# Side-chain replacements in a minibinder for OCA1

The target is the putative tyrosine-protein phosphatase OCA1 from Pucciniales.

Target sequence: MDQLNQQNRSGSKLVPPPNFGFVETDLYRSGEPSELSFRFIGSLKLRSLLWLAPRKPSDKFEEFLKVGGVVLHDLGIRHAASLDAVTEQSVTQALNLILNPSVYPLMIMCAGGSHRTGTVVGCLRKLQGWNLASIFEEYRRYAGAQHHIMNEQCEFNFLKHFLKKRKEKKV

Starting binder sequence: SAAKEAMEEMLSIIQEMVDKFLDGKLTDKEMEKIEKKFAKARGKFVSSPLADNYREAFKAGFVRILKKLDAKLAQ

The two are predicted to dock like this:
């Protein structure tokens, strides 16, 4: 129990993790928190965490999840592929989890909370019937954390991913 | 300027990808060619000192391509 650190850390406010956002009721998204954001994460009373980064969460974050009874669903890519790669298999597994009410409240997370998380959320929106421009506007909202160098590549990767999946379904 | 030209090149490559998709010609091999062309154009863009001046213009152009694609997919 770390009540003193919580009081000192925020003064009177909770600190959200990087790229924090609401996807739907009891469905959240973010990048990997530092300890500064553990109190905020705890306030969400998560049942499950969907992890998409190609590495394990930090040791401190894994312990925080375990102590809090949060079920970690590690769907990250272990291969030395692109940093922003999300396989069709991992997207399908992620969507199956997102559509399962028993795992809620649920957080979708990767390292930065932008590219891999944004791809999975974009696929959810496609399943929900959103048009591509609306899906991209949501995607872009969270891509700004890496805005200087990565924006053009993220936008290209978003569209490439969408067209690849649409091509496969068309067959 | 070099930044503007690279931005326009990136948008042209994205439009090429969309056009090939709509024509049923966007094979995995064509996708790889497009990826390489885009990486090269992006390399020119990010190495330009004026790149930041064109990031909003790039986003506007990309959104315009998406809106046209949405309209064609609705047909």
């Amino acid at each position: 129990m770390d009540q003193l650190n919580q009081q000192n850390r925020s003064g009177s406010k909770l600190v959200p993790p990087p790229n924090f956002g609401f996807v739907e009721t009891d469905l959240y998204r973010s990048g990997e928190p530092s300890e500064l954001s553990f109190r905020f994460i705890g306030s969400l009373k998560l049942r499950s965490l969907l992890w998409l980064a190609p590495r394990k969460p930090s040791d401190k974050f894994e312990e925080f999840l375990k102590v809090g009874g949060v079920v970690l669903h590690d769907l990250g890519i272990r291969h030395a592929a692109s940093l922003d790669a999300v396989t069709e298999q991992s997207v399908t597994q992620a969507l199956n989890l997102i559509l399962n009410p028993s795992v809620y409240p649920l957080m979708i997370m990767c390292a930065g909370g932008s590219h891999r998380t944004g791809t999975v959320v974009g696929c959810l929106r496609k399943l929900q019937g959103w048009n591509l421009a609306s899906i991209f506007e949501e995607y872009r909202r969270y891509a700004g954390a890496q805005h200087h160098i990565m924006n053009e590549q993220c936008e290209f990767n978003f569209l490439k991913h969408f067209l690849k999946k649409r091509k496969e379904k068309k067959v | 300027s070099a930044a503007k030209e690279a931005m326009e090149e990136m948008l042209s490559i994205i439009q090429e990808m969309v056009d090939k998709f709509l024509d049923g010609k966007l094979t995995d091999k064509e996708m790889e060619k497009i990826e390489k062309k885009f990486a090269k154009a992006r390399g020119k863009f990010v190495s330009s000192p004026l790149a930041d001046n064109y990031r909003e213009a790039f986003k506007a152009g990309f959104v315009r391509i998406l809106k046209k694609l949405d309209a064609k997919l609705a047909q």

Every structure and change in binding described here is a computed prediction, with nothing measured.

## 1. R42F

R42, on the binder's second helix, forms a salt bridge with target E152 and rests against target Q153. (Residues numbered above 75 always belong to the target.) With phenylalanine here, the modelled interaction is essentially unchanged, so the starting design remains the baseline. The ring lies against N151, E152 and Q153, and this packing may offset the lost charge pair.

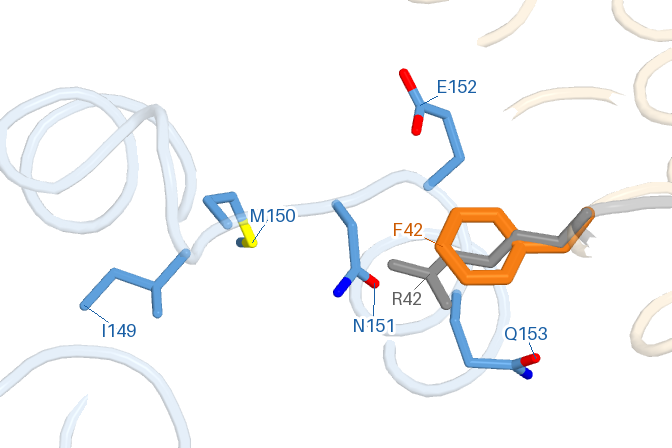
R42F near target N151, E152 and Q153, with the old side chain gray, the new one orange and target residues blue. Only one of the repeated predictions is pictured each time, with dashes for its possible hydrogen bonds; the text goes by what most predictions agree on, which may be fewer bonds.

## 2. V63L

V63, on helix 3, touches target F136. Leucine is computed to be favorable and enters the baseline. It contacts A133 and E137 instead, while binder K59 gains a backbone hydrogen bond to R140. The longer side chain probably fits this stretch of target helix better.

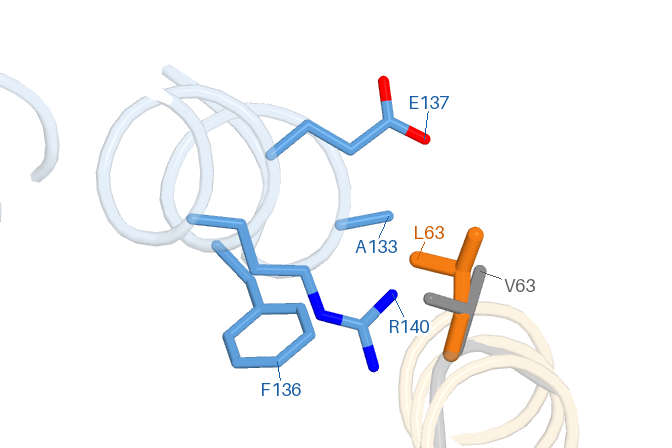
V63L beside target A133, F136 and E137.

## 3. R42E and R55Y

R42 and helix 3's R55 both form salt bridges with target E152. When they become glutamate and tyrosine, the modelled interaction gets much weaker. Y55 hydrogen-bonds to R140 and E155, but both bridges disappear and E42 sits close to the negative E152. Trading attraction for repulsion likely outweighs the new bonds.

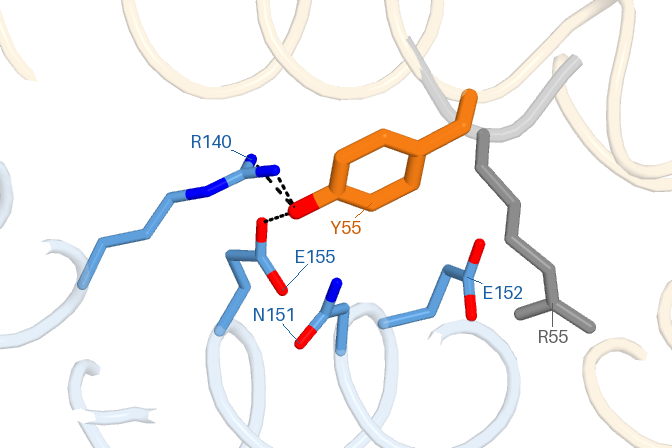
R55Y among target R140, N151, E152 and E155.

## 4. F45Q, A60V and D70N

F45 on helix 2 touches target E152. On helix 3, A60 has no steady partner, while D70 contacts N131 and hydrogen-bonds to the backbone of L132 and A133. The calculation strongly disfavors this variant. It yields no reliable binding arrangement, so explanations are tentative: asparagine may hold the backbone less well than aspartate, and glutamine lacks F45's ring.

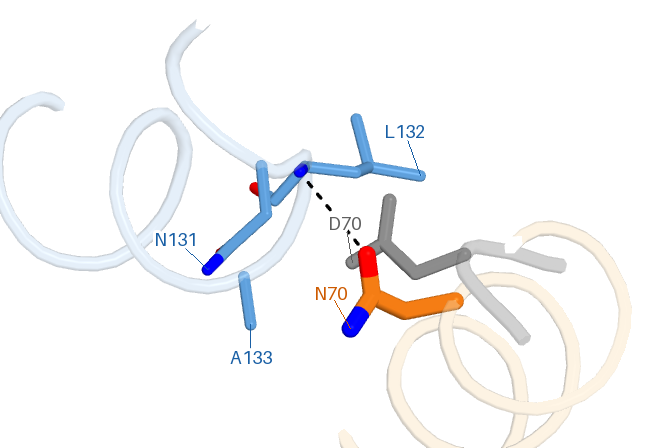
D70N near target N131, L132 and A133.

## 5. F21Y, L26Q and L66F

F21 on helix 1 touches target L163 and R166. Loop residue L26 meets L163 and has a backbone hydrogen bond to K167, and L66 on helix 3 contacts A133, F136 and L159. The replacements are computed to be roughly neutral and are not kept. F66 reaches L132 and F162, but Y21 loses R166 and Q26 only grazes the target, so gains and losses may cancel.

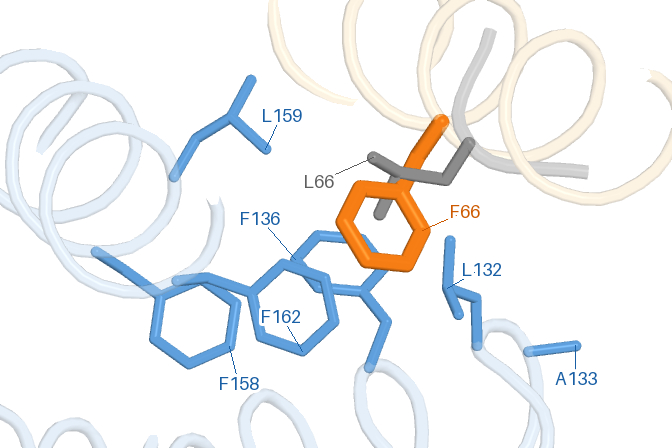
L66F among target L132, F136, L159 and F162.

## 6. I34V and A60T

I34 on helix 2 lies against target F156, whereas A60 makes no lasting contact. This pair is disfavored by the calculation. V34 still touches F156, T60 finds no partner, and K59 loses its bond to R140. Valine may pack less fully, but the contacts do not clearly explain the result.

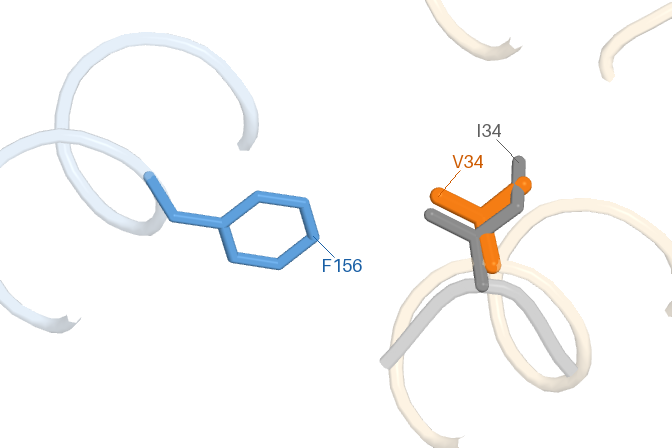
I34V beside target F156.

## 7. M31E, E35Y and F38Q

Along helix 2, M31 touches target K160, E35 pairs with that lysine and touches F156, and F38 spans E152, Q153 and F156. With all three replaced, the modelled interaction gets weaker. E31 gains a salt bridge to K167, but Y35 and Q38 retain only F156, and R42's bridge to E152 breaks. The new pair apparently cannot repay these losses.

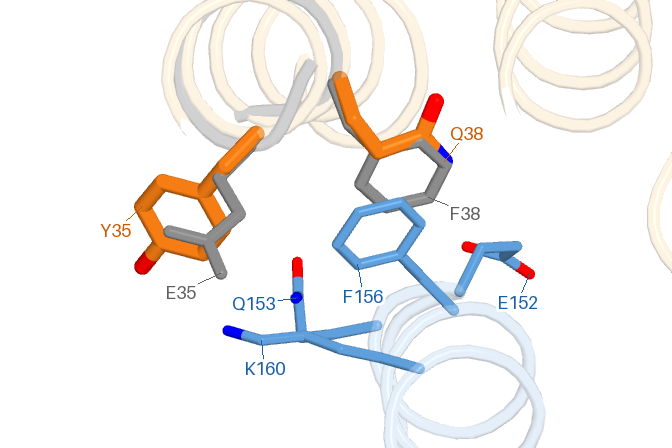
E35Y and F38Q near target E152, Q153, F156 and K160.

## 8. M17W, A39G and R42F

M17 on helix 1 contacts target F156, L159 and L163. On helix 2, A39 has no steady contact and R42 pairs with E152. The calculation favors this variant, which becomes the baseline. W17 adds K160 to methionine's contacts, G39 brushes Q153, and F42 covers N151 through Q153. Since R42F alone was neutral earlier, the broad tryptophan ring is a plausible contributor, though it is not isolated here.

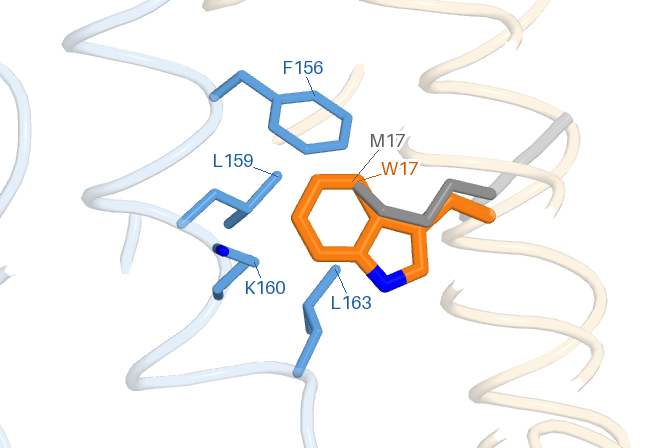
M17W against target F156, L159, K160 and L163.

## 9. F38Y

F38 sits against target E152, Q153 and F156, and tyrosine adds just a hydroxyl. The replacement is computed to be highly unfavorable. Y38 hydrogen-bonds to the E152 backbone, but M31 loses its packing on F156 and K160, and E35 its packing on K160. Accommodating the hydroxyl may displace helix 2.

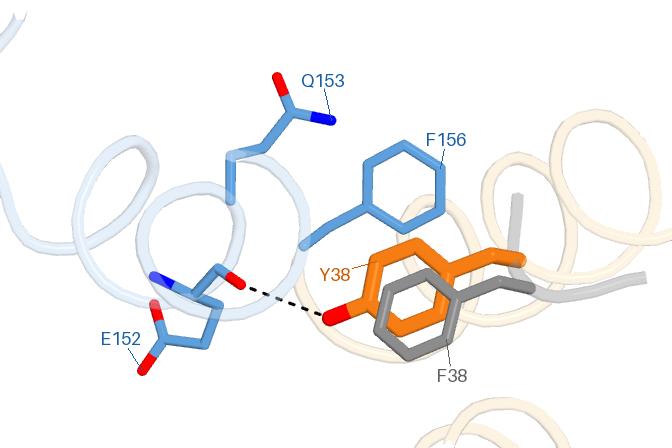
F38Y beside target E152, Q153 and F156.

## 10. F45N

F45, which touches target E152, becomes asparagine. The modelled interaction gets far weaker, although N45 hydrogen-bonds to E152. The contacts alone do not explain so large a loss; perhaps the ring also supports the binder's own fold.

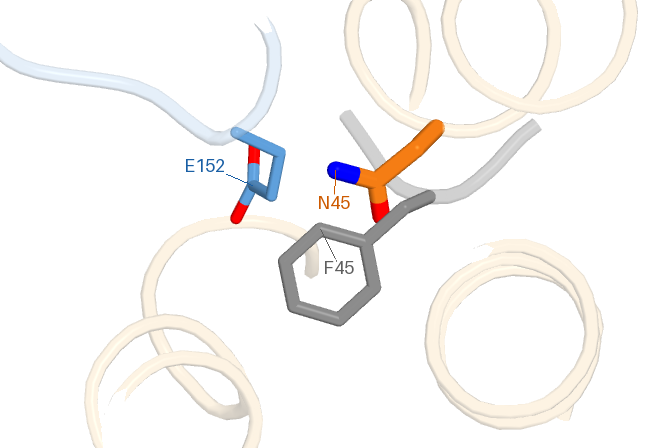
F45N next to target E152.

## 11. F42Y and F58I

F42 covers target N151, E152 and Q153, and F58 on helix 3 touches E152. Together the replacements are computed to be favorable, and both join the baseline. Y42 keeps the packing and adds a hydrogen bond to N151, I58 still meets E152, and binder I14 reaches F156. Some contacts lapse, including that of F45 with E152. Tyrosine seems suited to this polar patch, but either replacement could account for the gain.

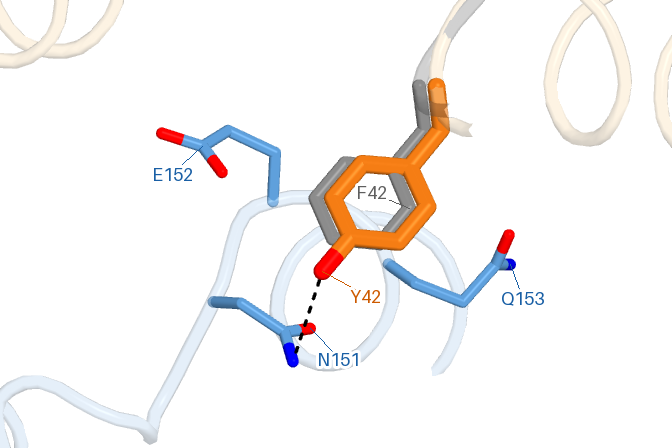
F42Y against target N151, E152 and Q153.

## 12. L26I

Loop residue L26 now rests against target K164. Isoleucine leaves the modelled interaction about where it was, and the baseline keeps leucine. I26 also touches K164, suggesting that either branching pattern fits.

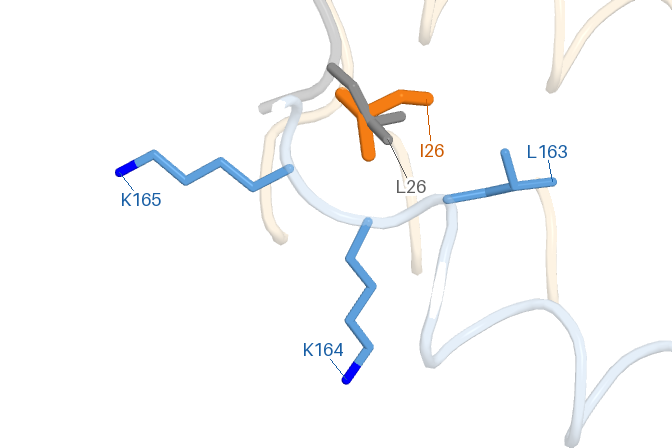
L26I near target L163, K164 and K165.

## 13. I58F, K59L and L63V

On helix 3, I58 touches target E152, K59 makes a backbone hydrogen bond to R140 despite their like charges, and L63 meets A133 and E137. This combination is computed to be unfavorable. F58 adds E155 and L59 lies against F136 and R140, but the hydrogen bond vanishes and V63 falls back to F136. Undoing the earlier leucine replacement probably explains part of the loss.

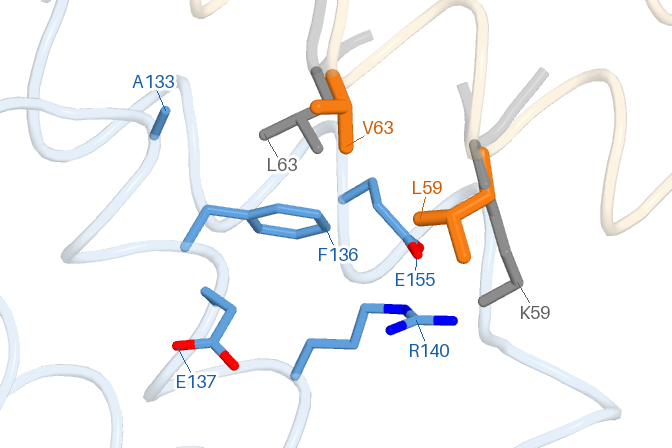
K59L and L63V near target A133, F136, E137 and R140.

## 14. F21Y, F38Y and Y42D

F21 contacts target L163, K164 and R166, F38 spans E152, Q153 and F156, and Y42 hydrogen-bonds to N151. The variant is heavily disfavored by the calculation, which cannot place the binder with confidence. F38Y was already costly alone, and D42 would likely repel E152.

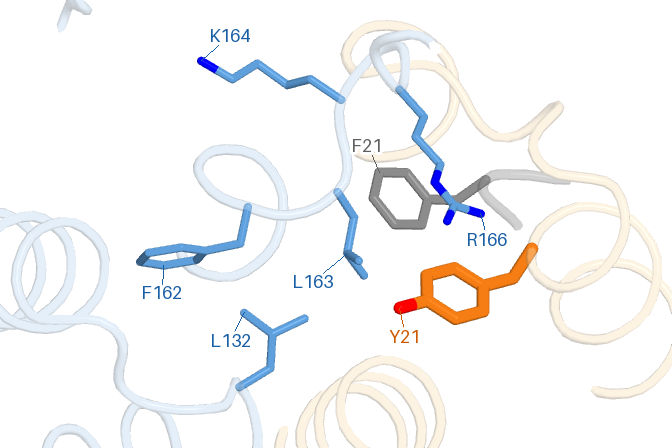
F21Y near target L163, K164 and R166, with the variant laid onto the baseline's pose.

## 15. G39L and L66I

G39 only skims target Q153, while L66 touches F136 and L159. The calculation shows no clear preference, so the baseline stands. L39 settles against Q153 and I66 adds L132 and A133, but binder F38 loses Q153 and L69 loses L132. Packing seems merely to be redistributed.

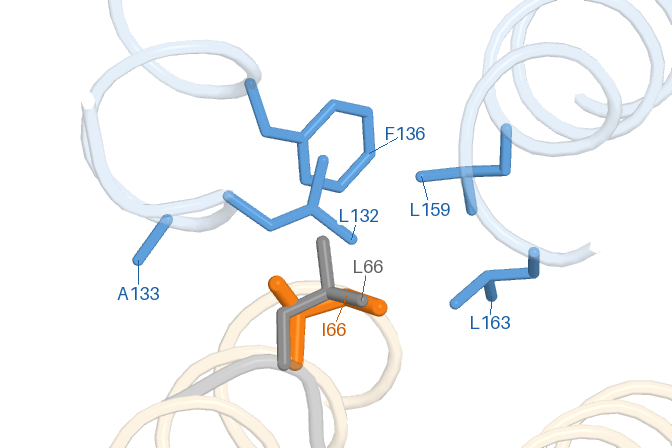
L66I among target L132, A133, F136 and L159.

## 16. W17R, F62T and L63N

W17 covers target F156, L159, K160 and L163. On helix 3, F62 touches F136 and E155, and L63 meets A133 and E137. The modelled interaction becomes much weaker, and no dependable complex emerges. These polar replacements probably remove too much hydrophobic surface, and R17 could also repel K160.

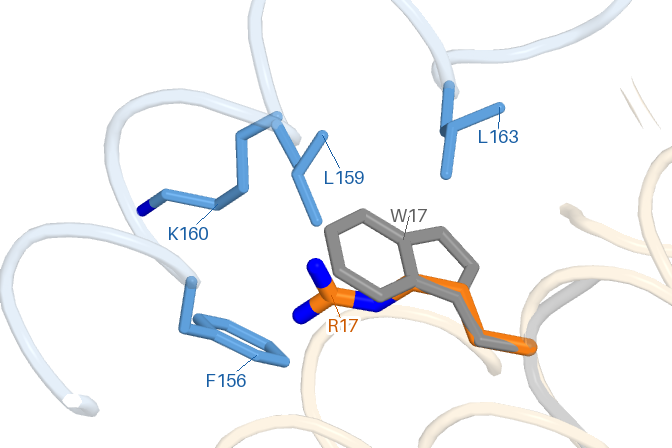
W17R near target F156, L159, K160 and L163, with the variant superimposed on the baseline's pose.

## 17. W17M

Besides its packing, W17 hydrogen-bonds to the backbone of target L163. Restoring methionine is computed to be unfavorable. M17 keeps F156 and L163 but gives up L159, K160 and the hydrogen bond. This single replacement supports a role for tryptophan in the eighth variant's gain, likely through its larger surface.

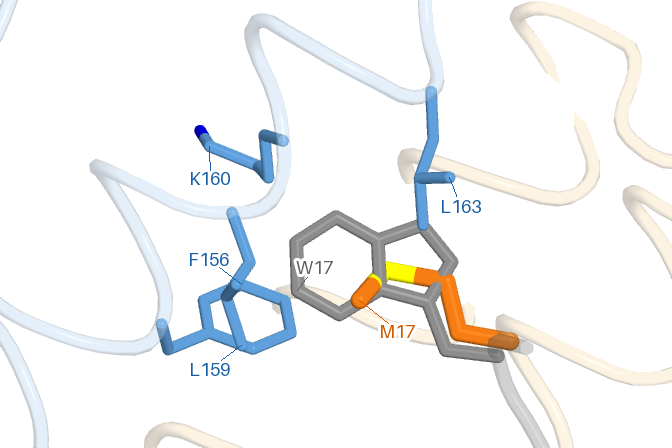
W17M against target F156, L159, K160 and L163.

## 18. L63F, L66A and D70E

L63 touches target A133 and E137, L66 contacts F136 and L159, and D70 bonds to the backbone of L132 and A133. The calculation sharply disfavors the combination and leaves the binder's placement uncertain. Alanine may open a cavity, while the larger phenylalanine and glutamate may fit poorly, but their effects cannot be separated.

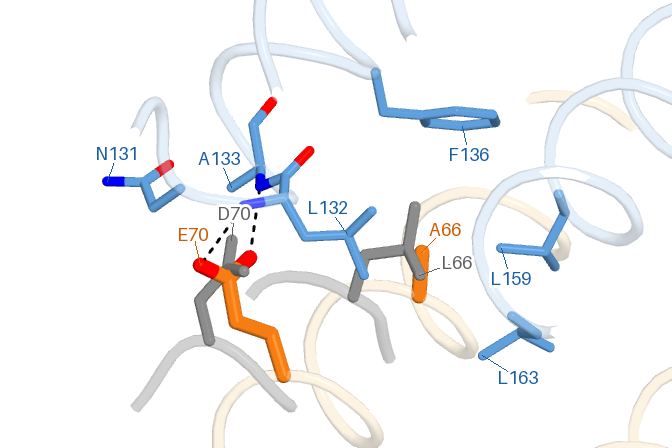
D70E and L66A near target N131, L132, A133, F136 and L159.

## The best design and what the predictions favor

The best design is variant 11, which carries M17W, A39G, R42Y, F58I and V63L relative to the start. Its modelled interaction is much stronger than the starting design's, and its interface is predicted with confidence.

Final binder sequence: SAAKEAMEEMLSIIQEWVDKFLDGKLTDKEMEKIEKKFGKAYGKFVSSPLADNYREAIKAGFLRILKKLDAKLAQ

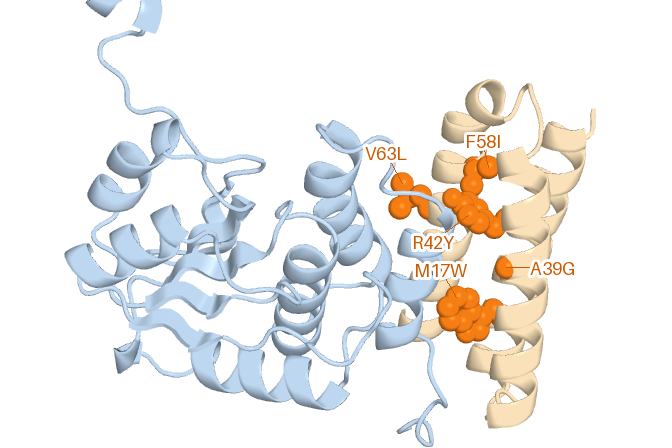
The final complex, with the target pale blue, the binder pale orange and side chains that differ from the start as orange spheres.

The predictions favor broad hydrophobic coverage of target F136, F156, L159 and L163, supplied by binder W17, F21, I34, F38, F62 and L66. Single replacements give the clearest preferences: tryptophan over methionine at 17, leucine over valine at 63, and phenylalanine over tyrosine at 38 and over asparagine at 45. Position 26 accepts either leucine or isoleucine.

Around this core, the favored design pairs E35 with target K160, R55 with E152, Y42 with N151, and D70 with the backbone of L132 and A133, although these polar contacts were tested only in combinations. The predictions argue against an acid at 42, beside target E152, and against making several core side chains small or polar. They also discourage trading packing for a hydrogen bond: Y38 and N45 each gain one, yet both are predicted to bind far more weakly.